Q: The target is a PaaI family thioesterase from Planctomycetota: MTAESTPNNPPPQRDWAQNRFATLLHLPPLEMRDGGARMEFVVEEIHLRPGGVVHGGVFATVLDTVTGYVGYIVGPPNHEVLTMQLNVNMTSTAKLGDRLIATAKALHSGRRTAVVHGELRRDDGKLLATGSATLFYVKGEISS

The starting antibody Fv, with heavy (HC) and light (LC) chains each numbered sequentially, is: VH: EVQLVESGGGLVKPGGSLKLSCAASGFDFDFWDLSWVRQTPEKRLEWVAMINDDGSKTYYPDSVKGRFTISRDNAKNTLYLQMSSLRSEDTAMYYCARIRRLYALDYWGQGTLVTVSA VL: DIQMTQSPASQSASLGESVTITCLASQTVNNQLAWYQQKPGKSPQLLIYAASFLKDGVPSRFSGSGSGTKFSFKISSLQAEDFVSYYCQQFGNNHLTFGGGTKLEIK

The two are predicted to dock like this:
Amino acid sequence: MTAESTPNNPPPQRDWAQNRFATLLHLPPLEMRDGGARMEFVVEEIHLRPGGVVHGGVFATVLDTVTGYVGYIVGPPNHEVLTMQLNVNMTSTAKLGDRLIATAKALHSGRRTAVVHGELRRDDGKLLATGSATLFYVKGEISS
Amino acid sequence: EVQLVESGGGLVKPGGSLKLSCAASGFDFDFWDLSWVRQTPEKRLEWVAMINDDGSKTYYPDSVKGRFTISRDNAKNTLYLQMSSLRSEDTAMYYCARIRRLYALDYWGQGTLVTVSA
Amino acid sequence: DIQMTQSPASQSASLGESVTITCLASQTVNNQLAWYQQKPGKSPQLLIYAASFLKDGVPSRFSGSGSGTKFSFKISSLQAEDFVSYYCQQFGNNHLTFGGGTKLEIK
């Protein structure tokens, strides 16, 4: 029996509300600018560690998010993207009220992998962290 | 580097048949969805077929449904378009293209010309 | 099917100027819209996908914006090589549809 289906819309793209971890941290949806992904947010109390600076885990989460999205968007349809490696170098701290800008750009695409570079900067341009992600593509379908 | 090379175009009479091929290299062919797109003499771009990565799903516009069949051989990294019951309005340059996330066509071949004329 | 209306069909401009090309969809395509450049005698080449995401290697003078049904494509500081044809393309209901094209000519 041939299963010729009537053409349907592809599964809906994931919406931001389904990213529960990012939503928990009050991180806004990504923007697409200048050939890459960008996220801009203001540091809130929930981001702080004891001592009043931004928790390093927040930097890692933001960098994982922007690098993962770039890997997703540049890859093939019908595949999930998984982080195999995330390396984060934290160069400066941030504090309550700082406006932070994370950006990411693909560096390399291998057979089943992608390498994506990310940076986190304060709005005055000061580098706060860098990230390097190796992402792996696995076949999978997203249902709504 | 990604390459797509079409072949099999030519002159054919109305009602005839023709099979196009697209040889792919420089990427994991079996991970990617693919499409055929044609450009008419009036320079209009028209999508004619789409196939998913393992070939289990195919899609066509009404203008070619039932006359054209898209298929792929992942062992040979080759995409095909079988055309039958050809009409003069099928005259066009036929391009093979790779479909990326969100269904943009990120790489195109150079095309193969199909002319349907009595 | 979703119909795409691309305007203008042709546009004259001078080097260094900016131009904007518009595509309207008959129903929402969310952000599944792409822009292509086609030089004479060549196949189309992807410039922008997901409405605003530049493909690697595309100069920053190209930009795209919009969502839903109305989309804009802008070239800032026009270069001589930019005076060629441009097409939008949407994906919706498992179908791809192209706009009618815009030929950009040097004034």

A: All structures and binding effects here are computed predictions, not laboratory measurements.

Q: What do the swaps HC R101M and HC Y103F mean for binding?

A: Predicted binding is reduced, so the starting design remains the template, the best design so far. There, HC R101 hydrogen-bonds to the target backbone at G75, P76 and H79, and HC Y103 rests against target P10. Methionine cannot replace arginine's side-chain hydrogen bonds, a plausible cost, but the variant has no reliable pose and neither swap is isolated.

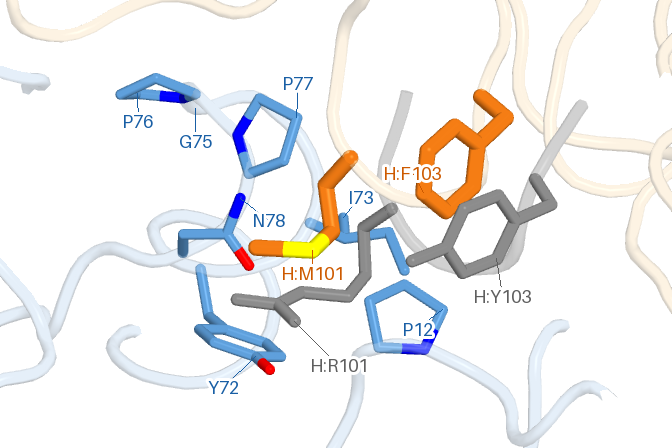
HC R101M and HC Y103F with target P12, Y72, I73 and G75 to N78, showing old side chains in gray, new ones in orange and target residues in blue. Only one of the repeated predictions is pictured each time, with dashes for its possible hydrogen bonds; a bond that most other predictions lack is treated as absent in the text.

Q: With HC W32Y and HC R101K, would the binder hold on more firmly?

A: Yes, a firmer hold is predicted, and both swaps join the template. The pose shifts, and HC Y32 lies against target P77, whereas the tryptophan met G75 and P76. HC K101 hydrogen-bonds to the target backbone at Y72, P76 and H79, suggesting that this loop suits a positively charged donor. HC D53 also gains a hydrogen bond to target N78. Either swap could be responsible.

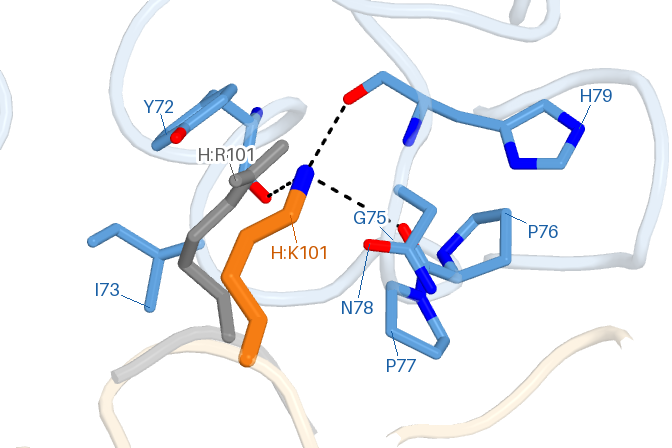
HC R101K with target Y72, I73 and G75 to H79.

Q: Were the binder to carry HC Y59P and LC F53L, how would it fare?

A: Likely worse than the template, which stays. LC F53 spreads across target M32, G35, G36, I73 and V74, while leucine only grazes M32. Glycines leave backbone exposed, and a flat ring probably covers it better than a branched chain. HC position 59 has no consistent contact before or after, though proline could disturb the binder's own backbone.

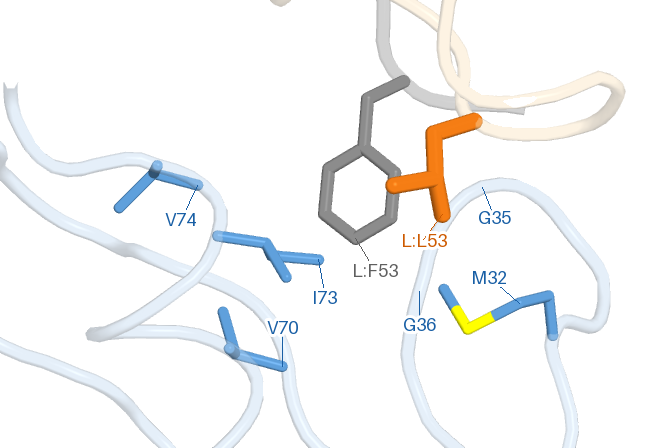
LC F53L with target M32, G35, G36, I73 and V74.

Q: Would HC Y59K and LC F91I hurt the grip?

A: No, binding is expected to hold steady, and the template is unchanged. Neither original residue keeps a stable contact in the template. HC K59 reaches target E4, but without a salt bridge despite the opposite charges, and LC I91 stays out of contact.

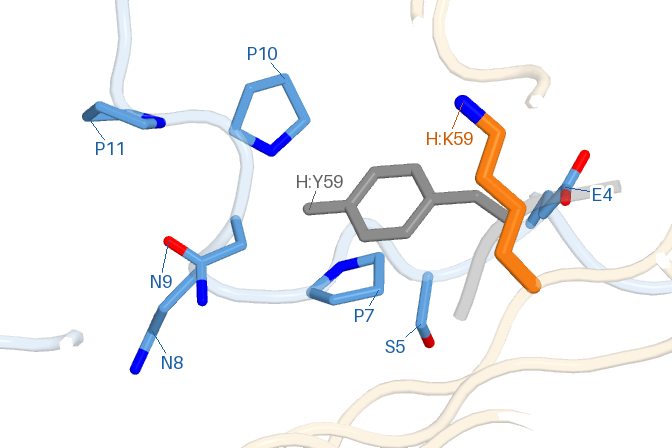
HC Y59K with target E4, S5 and P7 to P11.

Q: Does a variant with LC N31Y and LC F53L bind less well than the template?

A: No, it is predicted to bind about as well, and neither swap is kept. LC N31 meets only target M32; tyrosine adds packing with P12 and Y69 and a hydrogen bond to Y69. LC L53 retains target M32 and G35 but loses G36, I73 and V74. In this shifted pose, a gain at one position may offset a loss at the other.

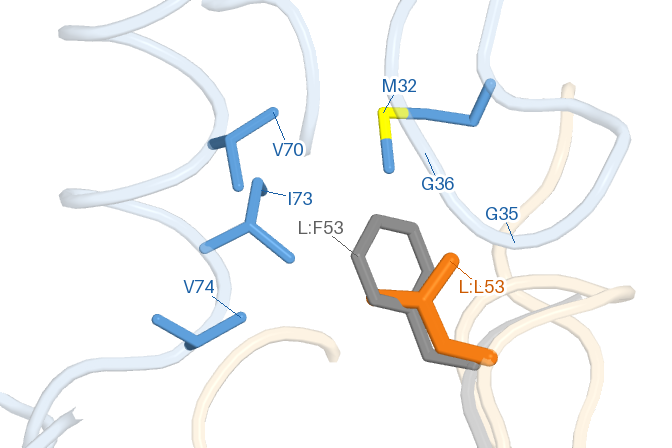
LC F53L with target M32, G35, G36, V70, I73 and V74.

Q: What is the binding consequence of HC D28W and LC Q32Y?

A: Greatly reduced binding is predicted, so the template stands. HC D28 forms a salt bridge with target R111, which tryptophan can only lean against. LC Y32 makes new contacts with target P10 and P11, but the pose moves, parting LC S52 from target R33 and LC F53 from target I73. The lost charge pair is a plausible cause, though the two swaps cannot be separated here.

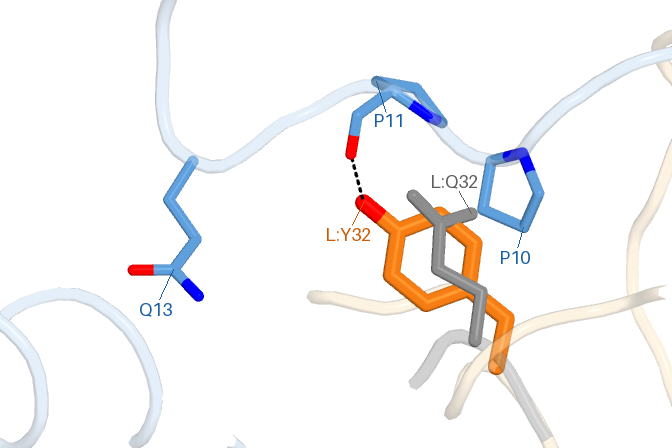
LC Q32Y with target P10, P11 and Q13.

Q: Given HC Y59F and HC I99W, would the hold be firmer?

A: No, it is modelled as less firm, and both are dropped. HC F59 just brushes target E4 and T6, and HC W99 skims target P77 as isoleucine did. The extra bulk may nudge the binder aside, since LC S52 loses target R33 and LC F53 loses target V74.

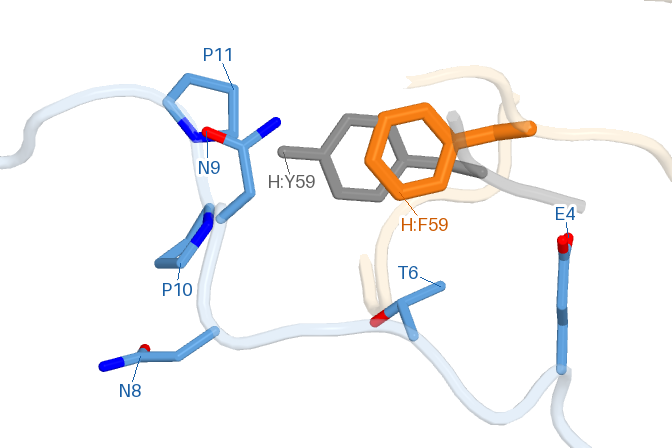
HC Y59F with target E4, T6 and N8 to P11.

Q: How would a binder carrying LC N30Y and LC G92Q compare with the template?

A: Likely better, and it becomes the new template. LC N30 hardly reaches target Q13, whereas tyrosine settles against P11 and R14. LC Q92 adds a faint touch on target R14. As the pose adjusts, HC D30 and HC F31 pick up target K139. Aromatic rings pack well against proline and arginine, which may help, but the credit belongs to the pair.

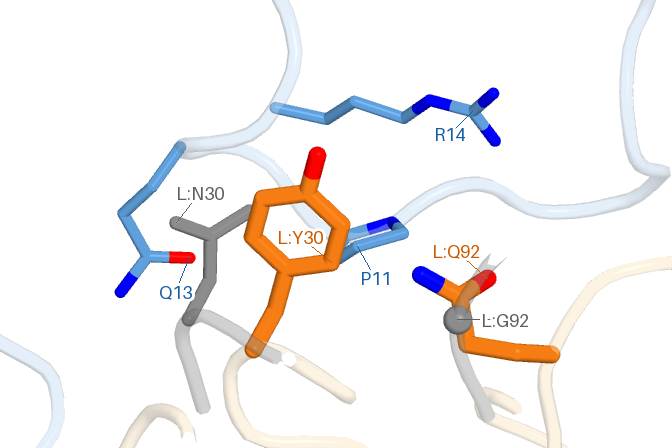
LC N30Y and LC G92Q with target P11, Q13 and R14.

Q: Would HC D28N alone hurt the grip?

A: Yes, it is predicted to weaken binding sharply, so the template keeps aspartate. Asparagine is nearly the same size and still hydrogen-bonds to target R111, but the salt bridge is gone. The pose shifts too, taking HC D30 and HC F31 off target K139. Together with the tryptophan variant, this suggests that the negative charge is what matters.

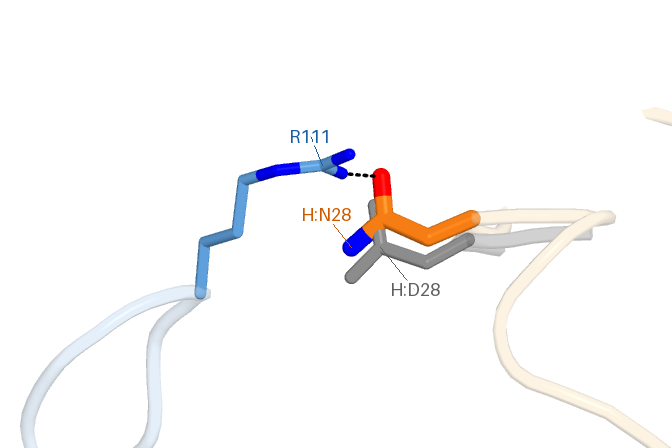
HC D28N with target R111, the old binder laid onto the new pose.

Q: Does HC D28N combined with HC R100S bind less well than the template?

A: Yes, far less well by prediction, and neither is kept. In the template, HC D28 pairs with target R111, and HC R100 hydrogen-bonds to the backbone of target I73. The variant cannot be placed with confidence, so its contacts are unknown. Because HC D28N is so costly alone, this step says little about serine.

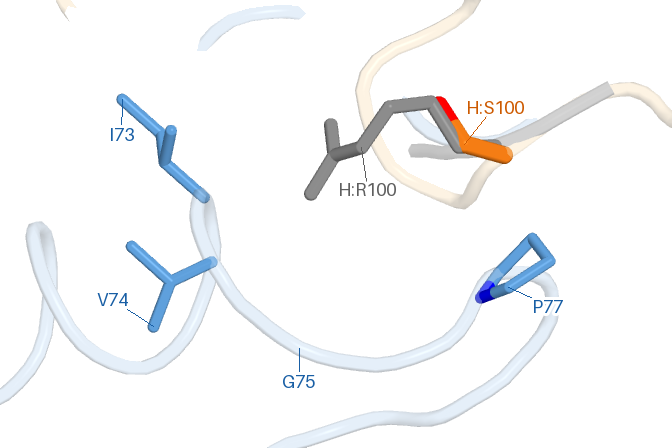
HC R100S with target I73, V74, G75 and P77, the variant laid onto the earlier design's pose.

Q: How would you sum up the effect of HC D53S and HC I99K?

A: Computed binding falls steeply, leaving the template as it is. HC D53 sits against target N78 and forms a salt bridge with K139; serine offers only a hydrogen bond to N78. HC K99 loses isoleucine's light touch on target P77, and HC D33 loses its bond to target N78. Removing an acid and adding a base may both be unfavorable near this positive patch.

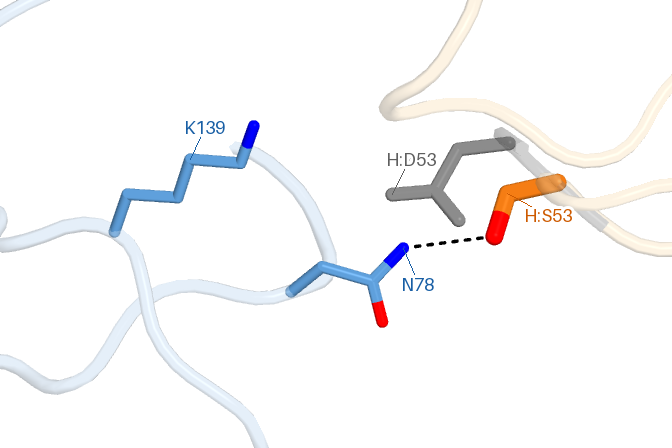
HC D53S with target N78 and K139.

Q: Would HC R100K and LC N31Q make the binder hold more firmly?

A: No, the expected hold is about as firm as before, and the template stays. HC K100 loses arginine's bond to the backbone of target I73. LC Q31 turns asparagine's glancing contacts into packing with target M32 and a hydrogen bond to Y69. Gains and losses may cancel in the shifted pose, and the arginine's bond appears dispensable in this combination.

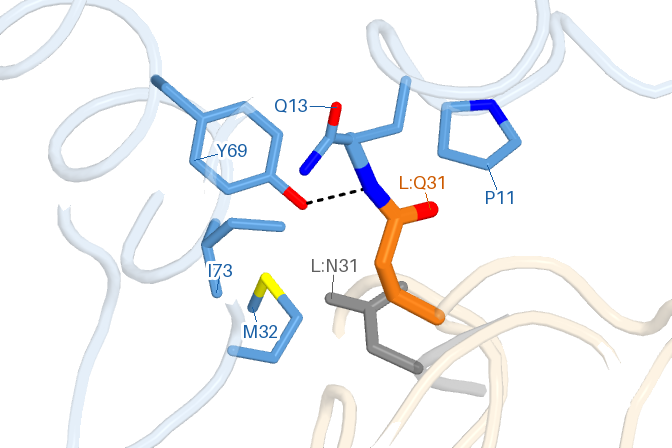
LC N31Q with target P11, Q13, M32, Y69 and I73.

Q: Were the binder to carry HC D30N and LC Y30I, where would it stand?

A: Likely on par with the template, so neither is adopted. HC D30's backbone hydrogen bond with target K139 fades to a slight touch. LC I30 keeps target P11 and trades R14 for Q13. This acid forms no salt bridge, perhaps explaining why its removal is tolerated, and isoleucine seems an adequate partner for the proline.

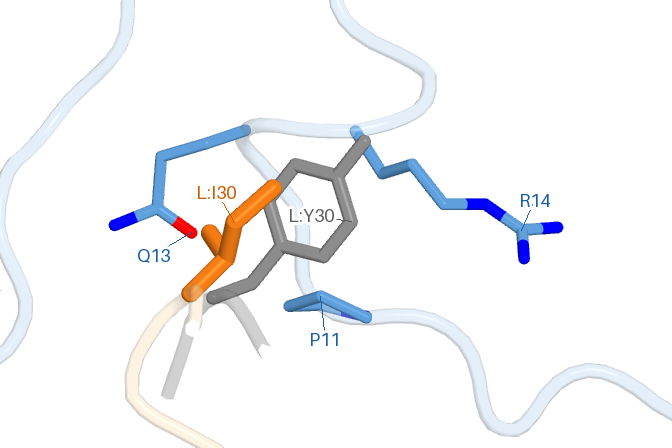
LC Y30I with target P11, Q13 and R14.

Q: Would LC N31Y by itself hurt the grip?

A: No, it is predicted to improve it, and the swap enters the template. Where asparagine only skirts the surface, tyrosine lies against target Q13, M32 and I73. LC Y30 gains target Q13, although HC L102 loses target P11 and HC Y103 loses target N8 and N9. The ring probably fills out a largely nonpolar patch, which supports the idea that it offset LC F53L earlier.

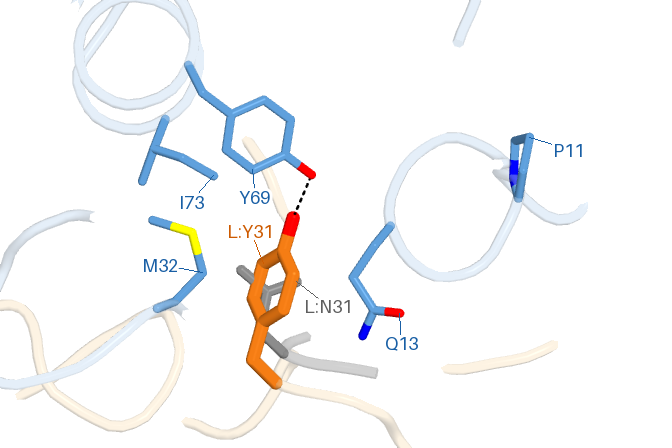
LC N31Y with target P11, Q13, M32, Y69 and I73.

Q: Which design comes out best overall?

A: This last template, carrying HC W32Y, HC R101K, LC N30Y, LC N31Y and LC G92Q. It is predicted to bind far better than the start, with a confidently modelled interface.

Its sequence is: VH: EVQLVESGGGLVKPGGSLKLSCAASGFDFDFYDLSWVRQTPEKRLEWVAMINDDGSKTYYPDSVKGRFTISRDNAKNTLYLQMSSLRSEDTAMYYCARIRKLYALDYWGQGTLVTVSA VL: DIQMTQSPASQSASLGESVTITCLASQTVYYQLAWYQQKPGKSPQLLIYAASFLKDGVPSRFSGSGSGTKFSFKISSLQAEDFVSYYCQQFQNNHLTFGGGTKLEIK

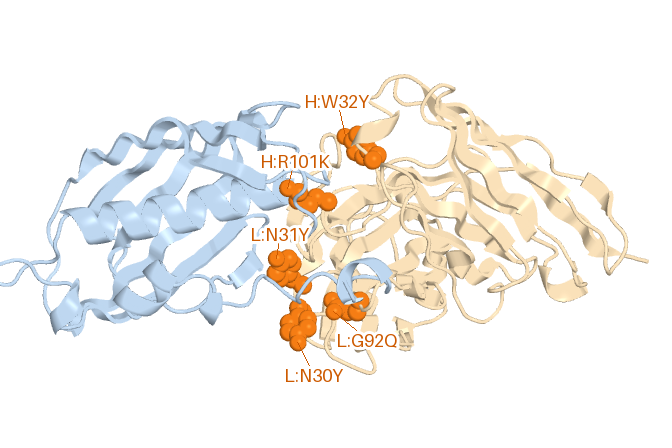
The whole final complex, with the target pale blue, the binder pale orange and side chains that differ from the start as orange spheres.

Q: What does this target want from a binder?

A: The predictions favor acids facing its basic residues: most clearly HC D28 opposite target R111, and probably HC D53 opposite target K139. Along target Y72 to H79, they favor a positive donor to the backbone, HC K101, together with HC Y32 against target P77 and HC D33 bonding to target N78.

Around target M32 and I73 they favor aromatic rings, LC Y31 and LC F53, with LC S52 bonding to the target backbone at D34 and G35. LC position 30 appears to accept either tyrosine or isoleucine.

Above all, the predictions argue against neutralizing the salt-bridging acids. With less certainty, because the swaps came in pairs, they also disfavor leucine at LC position 53, methionine at HC position 101, and tryptophan or lysine at HC position 99.